The binder covered a surface where strands and a helix lie side by side on a DUF2188 domain-containing protein from Xanthomonadaceae. Aliphatic and aromatic side chains from both form a largely hydrophobic patch, interspersed with charged and polar groups.

Target sequence: MQQRLMFTIVSARSGWQLYEGDQGRLWFASRNDAMETADLMAMSLHENHGIPTAVVMDMAGRESVMLICHG

The starting minibinder, 78 residues long: MKLKLLKKVTMKFKMKNGIPMAADFDLKQDENGNPVLATIALYAIDVPGAEYDMKNPEDVKAYVKAYEEAWKILLELQ

Co-folded model of the target and the binder:
Amino acid sequence: MQQRLMFTIVSARSGWQLYEGDQGRLWFASRNDAMETADLMAMSLHENHGIPTAVVMDMAGRESVMLICHG
Amino acid sequence: MKLKLLKKVTMKFKMKNGIPMAADFDLKQDENGNPVLATIALYAIDVPGAEYDMKNPEDVKAYVKAYEEAWKILLELQ
């Protein structure tokens, strides 16, 4: 079964943390900036390497909402 | 789940203000053979141990390009 690579944005430190899988290296003051960056990464991996990806928003650790899906 | 380390790579890029940066990546594989990439560190080369906040969109794009290159290497190891 093919695994979907998740780019997760979550509210943190009065802004938005972007996780590449479980690695949170990028922080943004704006949700839109976090979302656009996550989408750029997800789209690029799918277009360039055929990897199925998604942009996900984490709702207080209780549920995740898939915002964008590539593949 | 155990991850097998395949290779460690460092990708270099420059920030908009000219500061040379590096990102260290671990290229791994899970028990089923699926590729797993981890960004272990992101730092300024001239100031080891300093963490940088990548808020500038142009600097983020430079990092994303390095991240993509690391994925290419990982997929080629498959």
């Amino acid at each position: 079964m093919q695994q979907r690579l998740m780019f997760t944005i979550v509210s943190a430190r009065s802004g938005w943390q972007l996780y590449e899988g479980d690695q949170g290296r990028l922080w943004f003051a704006s949700r839109n900036d976090a979302m656009e960056t996550a989408d750029l990464m997800a789209m690029s991996l799918h277009e360039n390497h055929g990897i199925p990806t998604a942009v996900v928003m984490d709702m207080a650790g209780r549920e995740s909402v898939m915002l964008i899906c590539h593949g | 789940m155990k991850l097998k380390l395949l290779k460690k790579v460092t990708m270099k890029f420059k920030m908009k203000n000219g500061i040379p940066m590096a990102a260290d990546f671990d290229l791994k594989q899970d028990e089923n053979g699926n590729p797993v990439l981890a960004t272990i560190a992101l730092y300024a080369i001239d100031v080891p141990g300093a963490e940088y906040d990548m808020k500038n969109p142009e600097d983020v794009k430079a990092y994303v390009k390095a991240y993509e290159e690391a994925w290419k290497i990982l997929l080629e190891l498959q």

All structures and changes in binding described here were computed, not measured.

In the starting model, the binder's third strand made backbone hydrogen bonds to target Arg25. Its first helix lay across the patch, running from target Phe28 and Thr37, past Glu20 and Met41, to His49 and Ile51. This design was the first running best.

## Step 1: Positions 67, 68 and 73

The predicted consequence of p.Tyr67Ser, p.Glu68Asn and p.Ile73Glu together was weakened binding. Tyr67 had rested against target Phe7, Glu20 and Met41, and Glu68 against Ser44, while Ile73 had no consistent partner. The variant could not be placed reliably, and this step alone assigned blame to no single mutation.

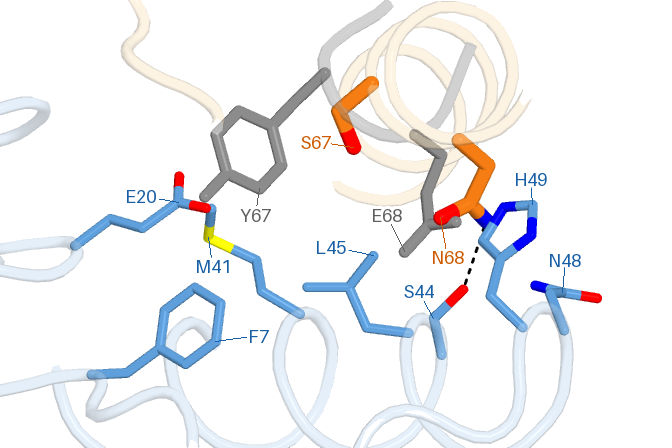
Mutations p.Glu68Asn and p.Tyr67Ser, with old side chains gray, new ones orange, and target residues, including Glu20, Met41 and Ser44, blue. These views use one predicted model apiece and draw its polar contacts as dashes; only those that persist from model to model count as bonds in the text.

## Step 2: Position 41

Per the model, p.Ala41Trp probably impaired recognition of the target. Ala41, in the binder's third strand, had only grazed target Arg25. A bulky indole may not fit there, but no dependable pose emerged to confirm that.

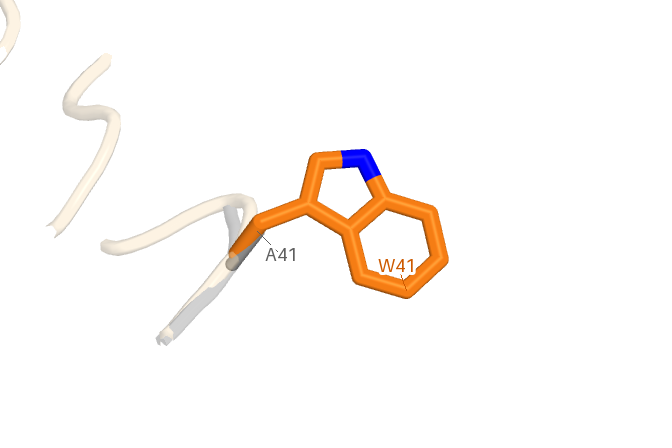
Mutation p.Ala41Trp, with the variant overlaid on the earlier design's pose.

## Step 3: Position 67

On its own, p.Tyr67Asn yielded a binder predicted to grip the target less firmly than the running best. Its placement was uncertain, but a short amide presumably could not span target Phe7, Glu20 and Met41 as the ring had.

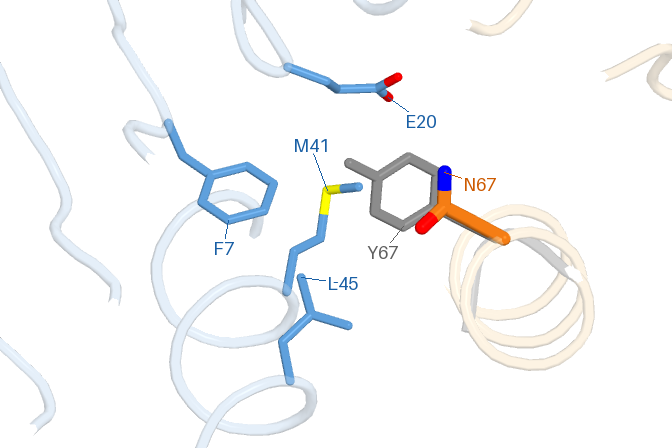
Mutation p.Tyr67Asn overlaid on the earlier pose, with target Phe7, Glu20, Met41 and Leu45.

## Step 4: Position 71

The computed consequence of p.Trp71Leu was weaker binding. Reaching from the binder's helix, Trp71 had covered target Leu5, Leu45 and Ile51. Leucine, though hydrophobic, probably offered this cluster too little surface. The variant had no trustworthy pose, and the starting design remained the running best.

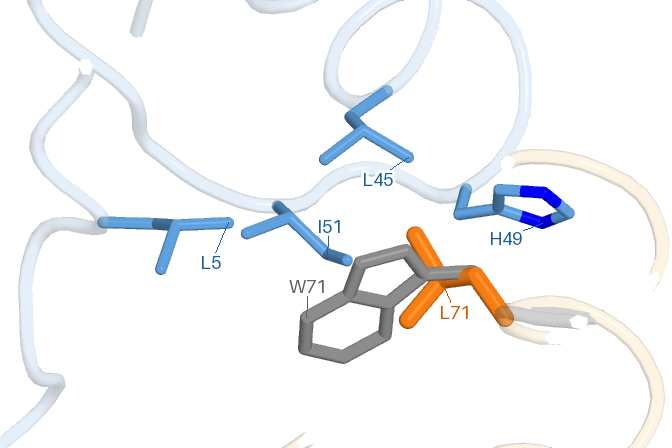
Mutation p.Trp71Leu overlaid on the earlier pose, with target Leu5, Leu45, His49 and Ile51.

## Step 5: Positions 54, 60 and 68

Per the model, p.Met54Thr, p.Val60Ile and p.Glu68Asn together probably enhanced recognition greatly. In a binder loop, Met54 had leaned on target Leu26; Thr54 instead hydrogen-bonded to the backbone of Trp27 and met Phe28. In the helix, Ile60 kept valine's contact with target Thr37 but not Phe28. Asn68 stayed against target Ser44, adding a hydrogen bond to Asn48 and a backbone hydrogen bond to His49.

The new bonds plausibly secured both ends of the interface, though the individual contributions were not separated. All three mutations were carried forward.

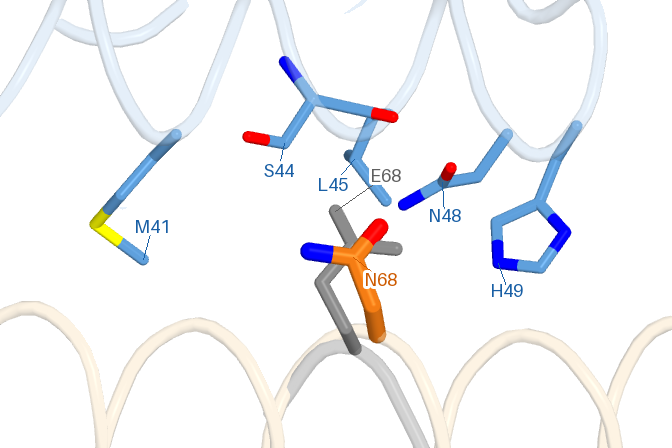
Mutation p.Glu68Asn beside target Ser44, Asn48 and His49.

## Step 6: Position 68

Introducing p.Asn68Ser yielded a binder expected to hold less firmly than the running best. Serine still hydrogen-bonded to target Asn48 and His49 but no longer lay against Ser44, suggesting that asparagine's reach mattered alongside its polarity.

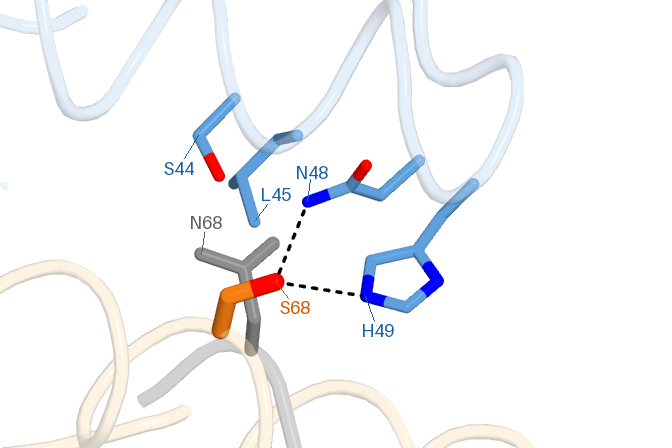
Mutation p.Asn68Ser with target Ser44, Asn48 and His49.

## Step 7: Position 39

The modelled consequence of p.Thr39Asn was essentially preserved binding. Threonine had packed against target Arg25 and made a backbone hydrogen bond to it, whereas asparagine merely brushed Gly24 and Arg25. Binder Leu37 took up a backbone bond to that arginine, perhaps compensating. The running best kept Thr39.

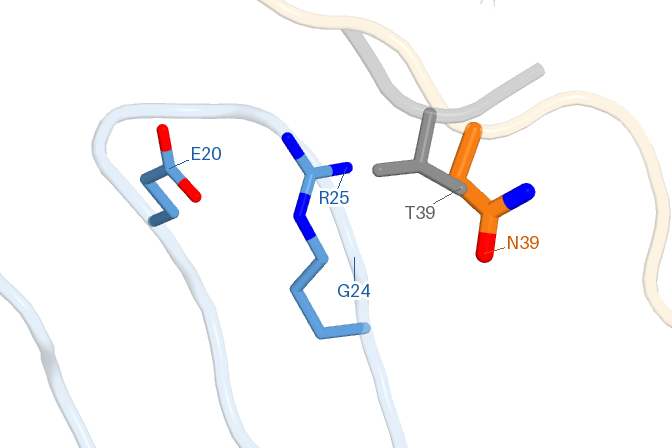
Mutation p.Thr39Asn near target Glu20, Gly24 and Arg25.

## Step 8: Position 63

Per the model, p.Tyr63Glu probably impaired recognition severely. This helix tyrosine had lain on target Leu26 and Met41, and the variant found no convincing pose. Burying a carboxylate against those nonpolar side chains would likely be costly, since it must shed water without gaining a partner.

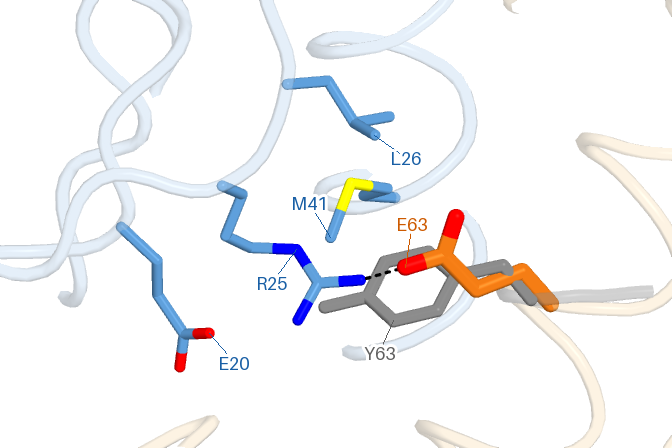
Mutation p.Tyr63Glu with target Glu20, Arg25, Leu26 and Met41.

## Step 9: Position 57

With p.Pro57Lys, the binder was predicted to grip more firmly than the running best. Proline, early in the helix, had made no lasting contact, while lysine just reached target Glu36. Opposite charges attract even without close packing, which may explain the gain. Lys57 was retained.

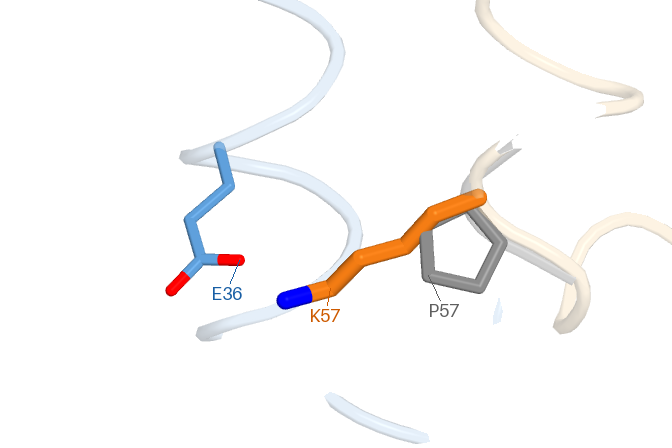
Mutation p.Pro57Lys near target Glu36.

## Step 10: Position 60

The predicted consequence of p.Ile60Leu was much weaker binding. The side chain moved from target Thr37 to Phe28, and contacts shifted along the binder's strand and helix. Because the two residues are isomers, shape probably mattered, with the site preferring isoleucine's branch close to the backbone.

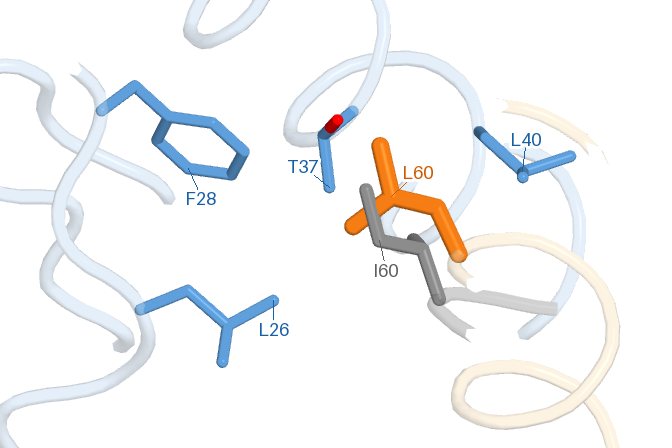
Mutation p.Ile60Leu among target Leu26, Phe28, Thr37 and Leu40.

## Step 11: Position 68

According to the model, p.Asn68Ala probably impaired recognition greatly. Alanine only skimmed target Ser44 and His49, and the hydrogen bonds to Asn48 and His49 were gone. Serine had kept such bonds and suffered less, which pointed to a real role for them.

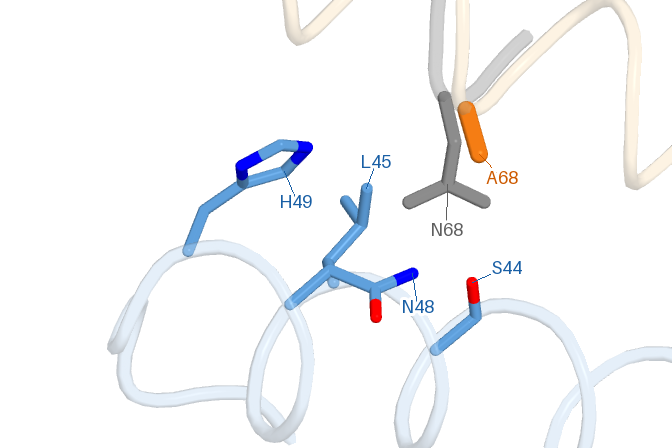
Mutation p.Asn68Ala facing target Ser44, Asn48 and His49.

## Step 12: Position 34

Making p.Asn34Gly yielded a binder computed to hold far less firmly than the running best. This strand residue lost only a marginal contact with target Met1, too little to explain the result. Binder Ala38 and Thr39 also lost their packing, so glycine's flexibility may have loosened the strand.

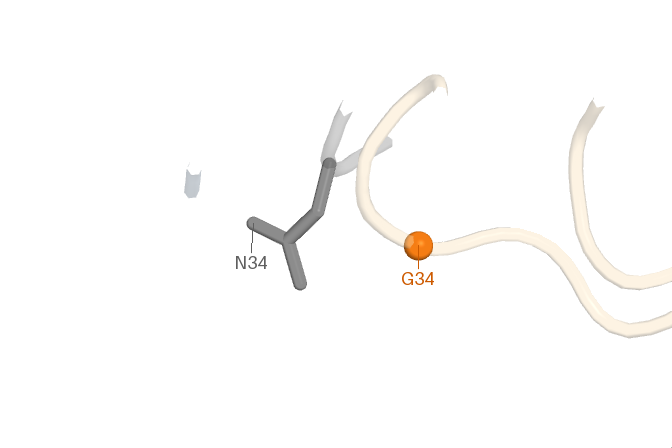
Mutation p.Asn34Gly, with the old binder overlaid on the new pose.

## Step 13: Position 72

The modelled consequence of p.Lys72Gln was strengthened binding. Lysine had packed against target His49, which glutamine scarcely reached. Elsewhere, binder Val36 and Leu37 replaced Ala38 and Thr39 against target Gln23 and Arg25, Ile60 gained target Phe28, and Tyr67 left target Phe7. The benefit may have come from this resettling. Gln72 joined the running best.

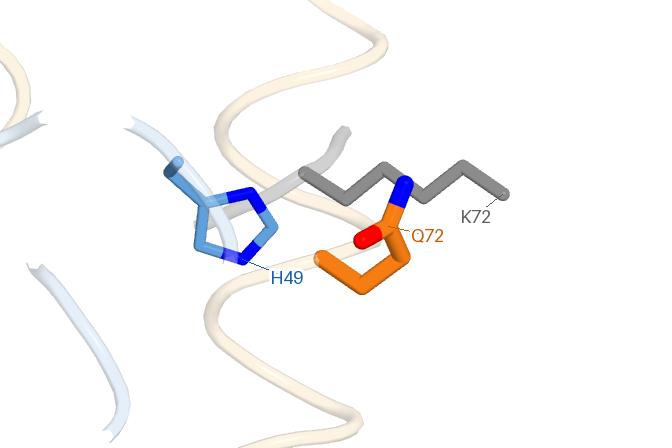
Mutation p.Lys72Gln beside target His49.

## Step 14: Positions 52, 67 and 72

Per the model, p.Tyr52Leu, p.Tyr67Ser and p.Gln72Lys together probably left recognition intact. Leu52 kept the loop's contact with target Leu26, and Lys72 returned to target His49. Ser67 gave up tyrosine's packing and its bond to target Glu20, but it and binder Tyr63 hydrogen-bonded to target Arg25, possibly offsetting the loss. None of the three was kept.

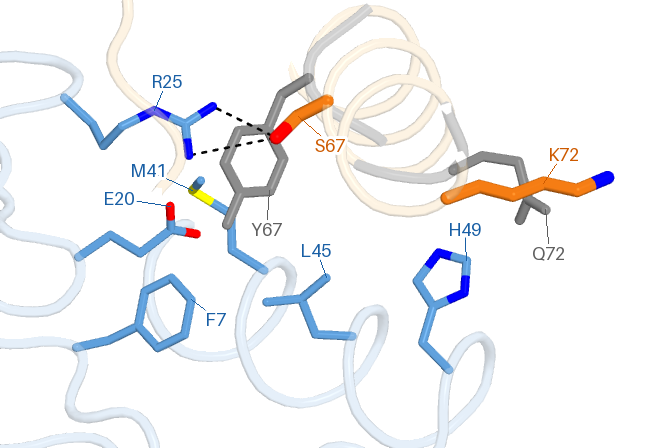
Mutations p.Tyr67Ser and p.Gln72Lys with target Glu20, Arg25, Met41 and His49.

## Step 15: Position 67

Alone, p.Tyr67Ser yielded a binder predicted to grip far less firmly than the running best. Packing against target Glu20, Arg25 and Met41 vanished, along with the hydrogen bond to Glu20. The same new bonds to Arg25 formed as in step 14, so they could not by themselves explain why that combination tolerated serine.

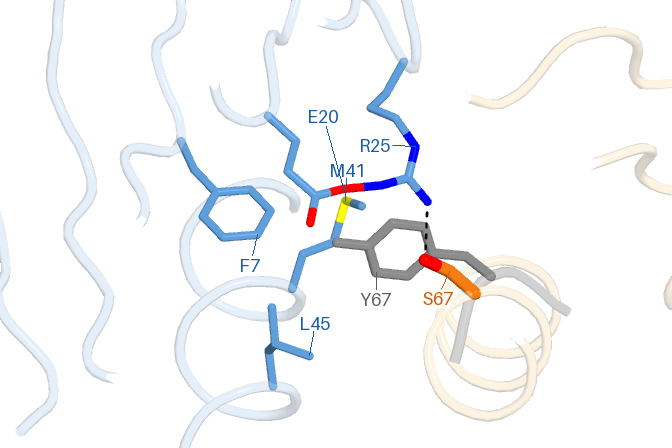
Mutation p.Tyr67Ser among target Phe7, Glu20, Arg25 and Met41.

## Step 16: Position 58

The computed consequence of p.Glu58Lys was weakened binding. Neither residue engaged the target consistently, so contacts offered no explanation. Acidic residues often stabilize the beginning of a helix, and reversing the charge may have unsettled the binder itself.

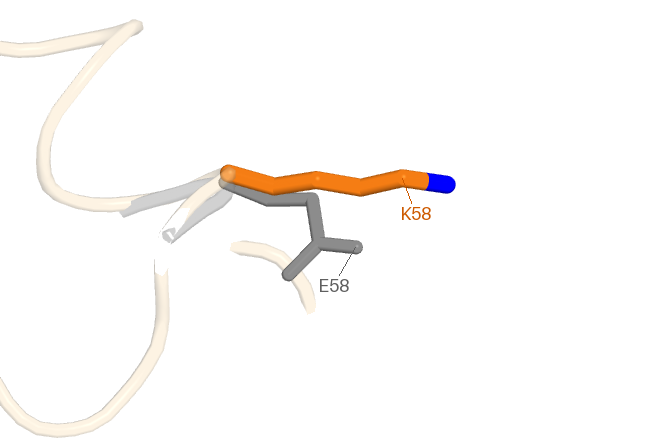
Mutation p.Glu58Lys, with no target residue near enough to draw.

## Step 17: Position 71

In the model, p.Trp71Phe probably impaired recognition sharply. Phenylalanine still met target Leu5, Leu45 and Ile51 but lost tryptophan's packing and hydrogen bond with Glu20, and the binder's strand contacts shifted. Like leucine earlier, it lacked both the indole's breadth and its NH donor, either of which could account for the loss.

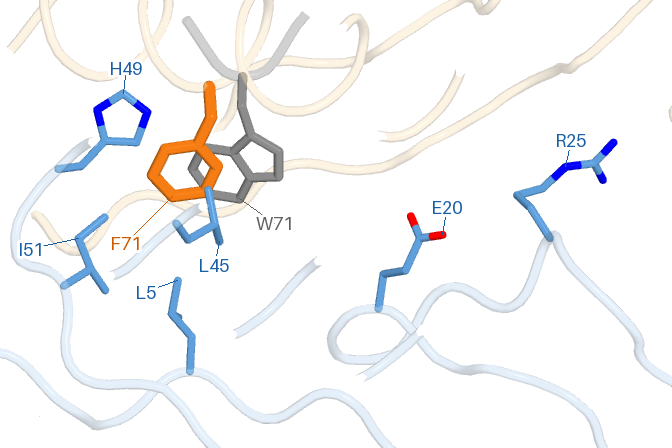
Mutation p.Trp71Phe with target Leu5, Glu20, Leu45 and Ile51.

## Step 18: Position 52

By itself, p.Tyr52Leu yielded a binder expected to hold less firmly than the running best. Leucine still touched target Leu26, but binder Thr54 lost its contact there and its bond to the backbone of target Trp27. In this background, the tyrosine may have helped position the loop.

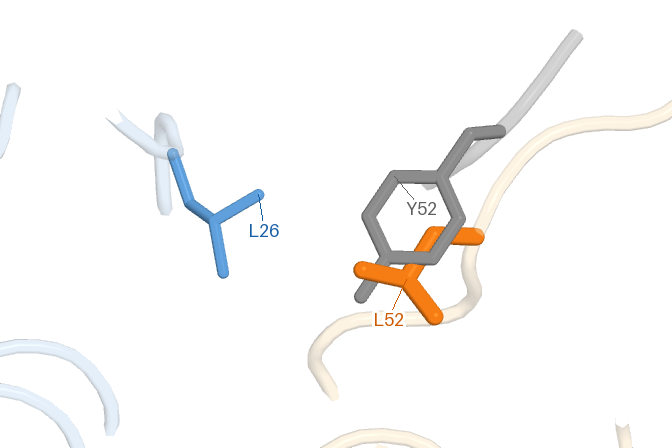
Mutation p.Tyr52Leu against target Leu26.

## Step 19: Position 67

The predicted consequence of p.Tyr67Phe was greatly weakened binding. The ring packed against target Phe7, Glu20, Met41 and Leu45, but left Arg25 and could not hydrogen-bond to Glu20. Binder Leu37 also let go of that arginine. Hydrophobic contact apparently did not make up for the missing hydroxyl, and Tyr67 stayed.

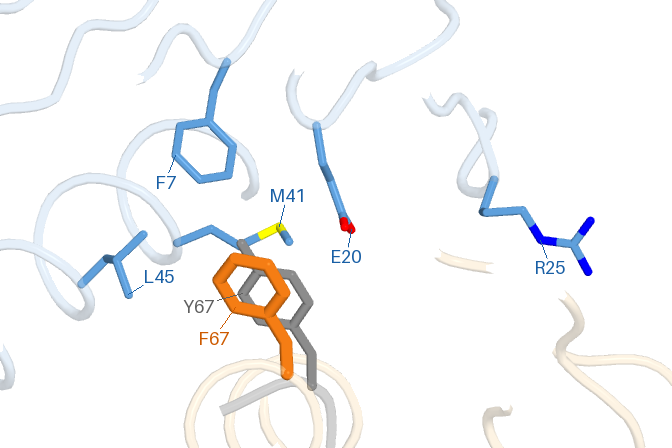
Mutation p.Tyr67Phe among target Phe7, Glu20, Arg25, Met41 and Leu45.

## The overall best and the target's preferences

The best design came from step 13 and carried p.Met54Thr, p.Pro57Lys, p.Val60Ile, p.Glu68Asn and p.Lys72Gln. It was predicted to bind far better than the start, with a confidently modelled interface.

Final sequence: MKLKLLKKVTMKFKMKNGIPMAADFDLKQDENGNPVLATIALYAIDVPGAEYDTKNKEDIKAYVKAYNEAWQILLELQ

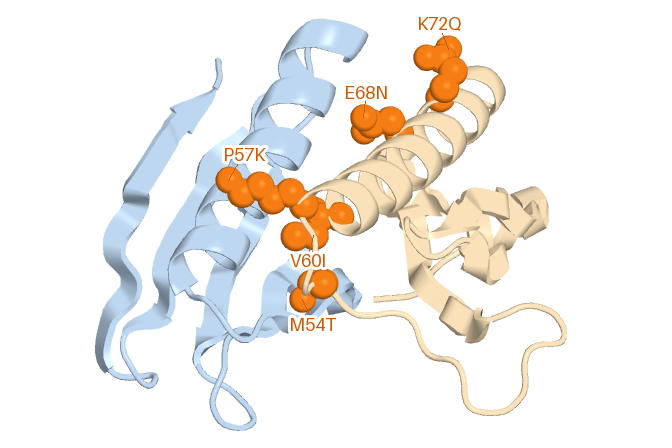
The final complex, with the target pale blue, the binder pale orange and side chains that differ from the start as orange spheres.

The predictions favored a binder helix presenting large aromatics, with Tyr63 on target Leu26, Tyr67 on Met41, and Trp71 on Leu5, Leu45 and Ile51. The last two rings also hydrogen-bonded to target Glu20, so this site appeared to want both bulk and a donor. Binder Ile60 and Val64 extended the nonpolar packing, while the third strand hydrogen-bonded to target Arg25.

Around that core, the model preferred polar side chains: Asn68 near target Ser44 and Asn48, although its earlier bonds were not evident in the final model; Lys57, which ended in a salt bridge with target Glu36; and neutral Gln72. In the loop, it favored Tyr52 on target Leu26, alongside Thr54 bonded to the target's backbone.

The changes to avoid, by these predictions, were shrinking the aromatics or removing their donors, although one combination tolerated this at binder positions 52 and 67. The model also disfavored an acid at 63, leucine at 60, a shorter side chain at 68, tryptophan at 41, glycine at 34 and lysine at 58.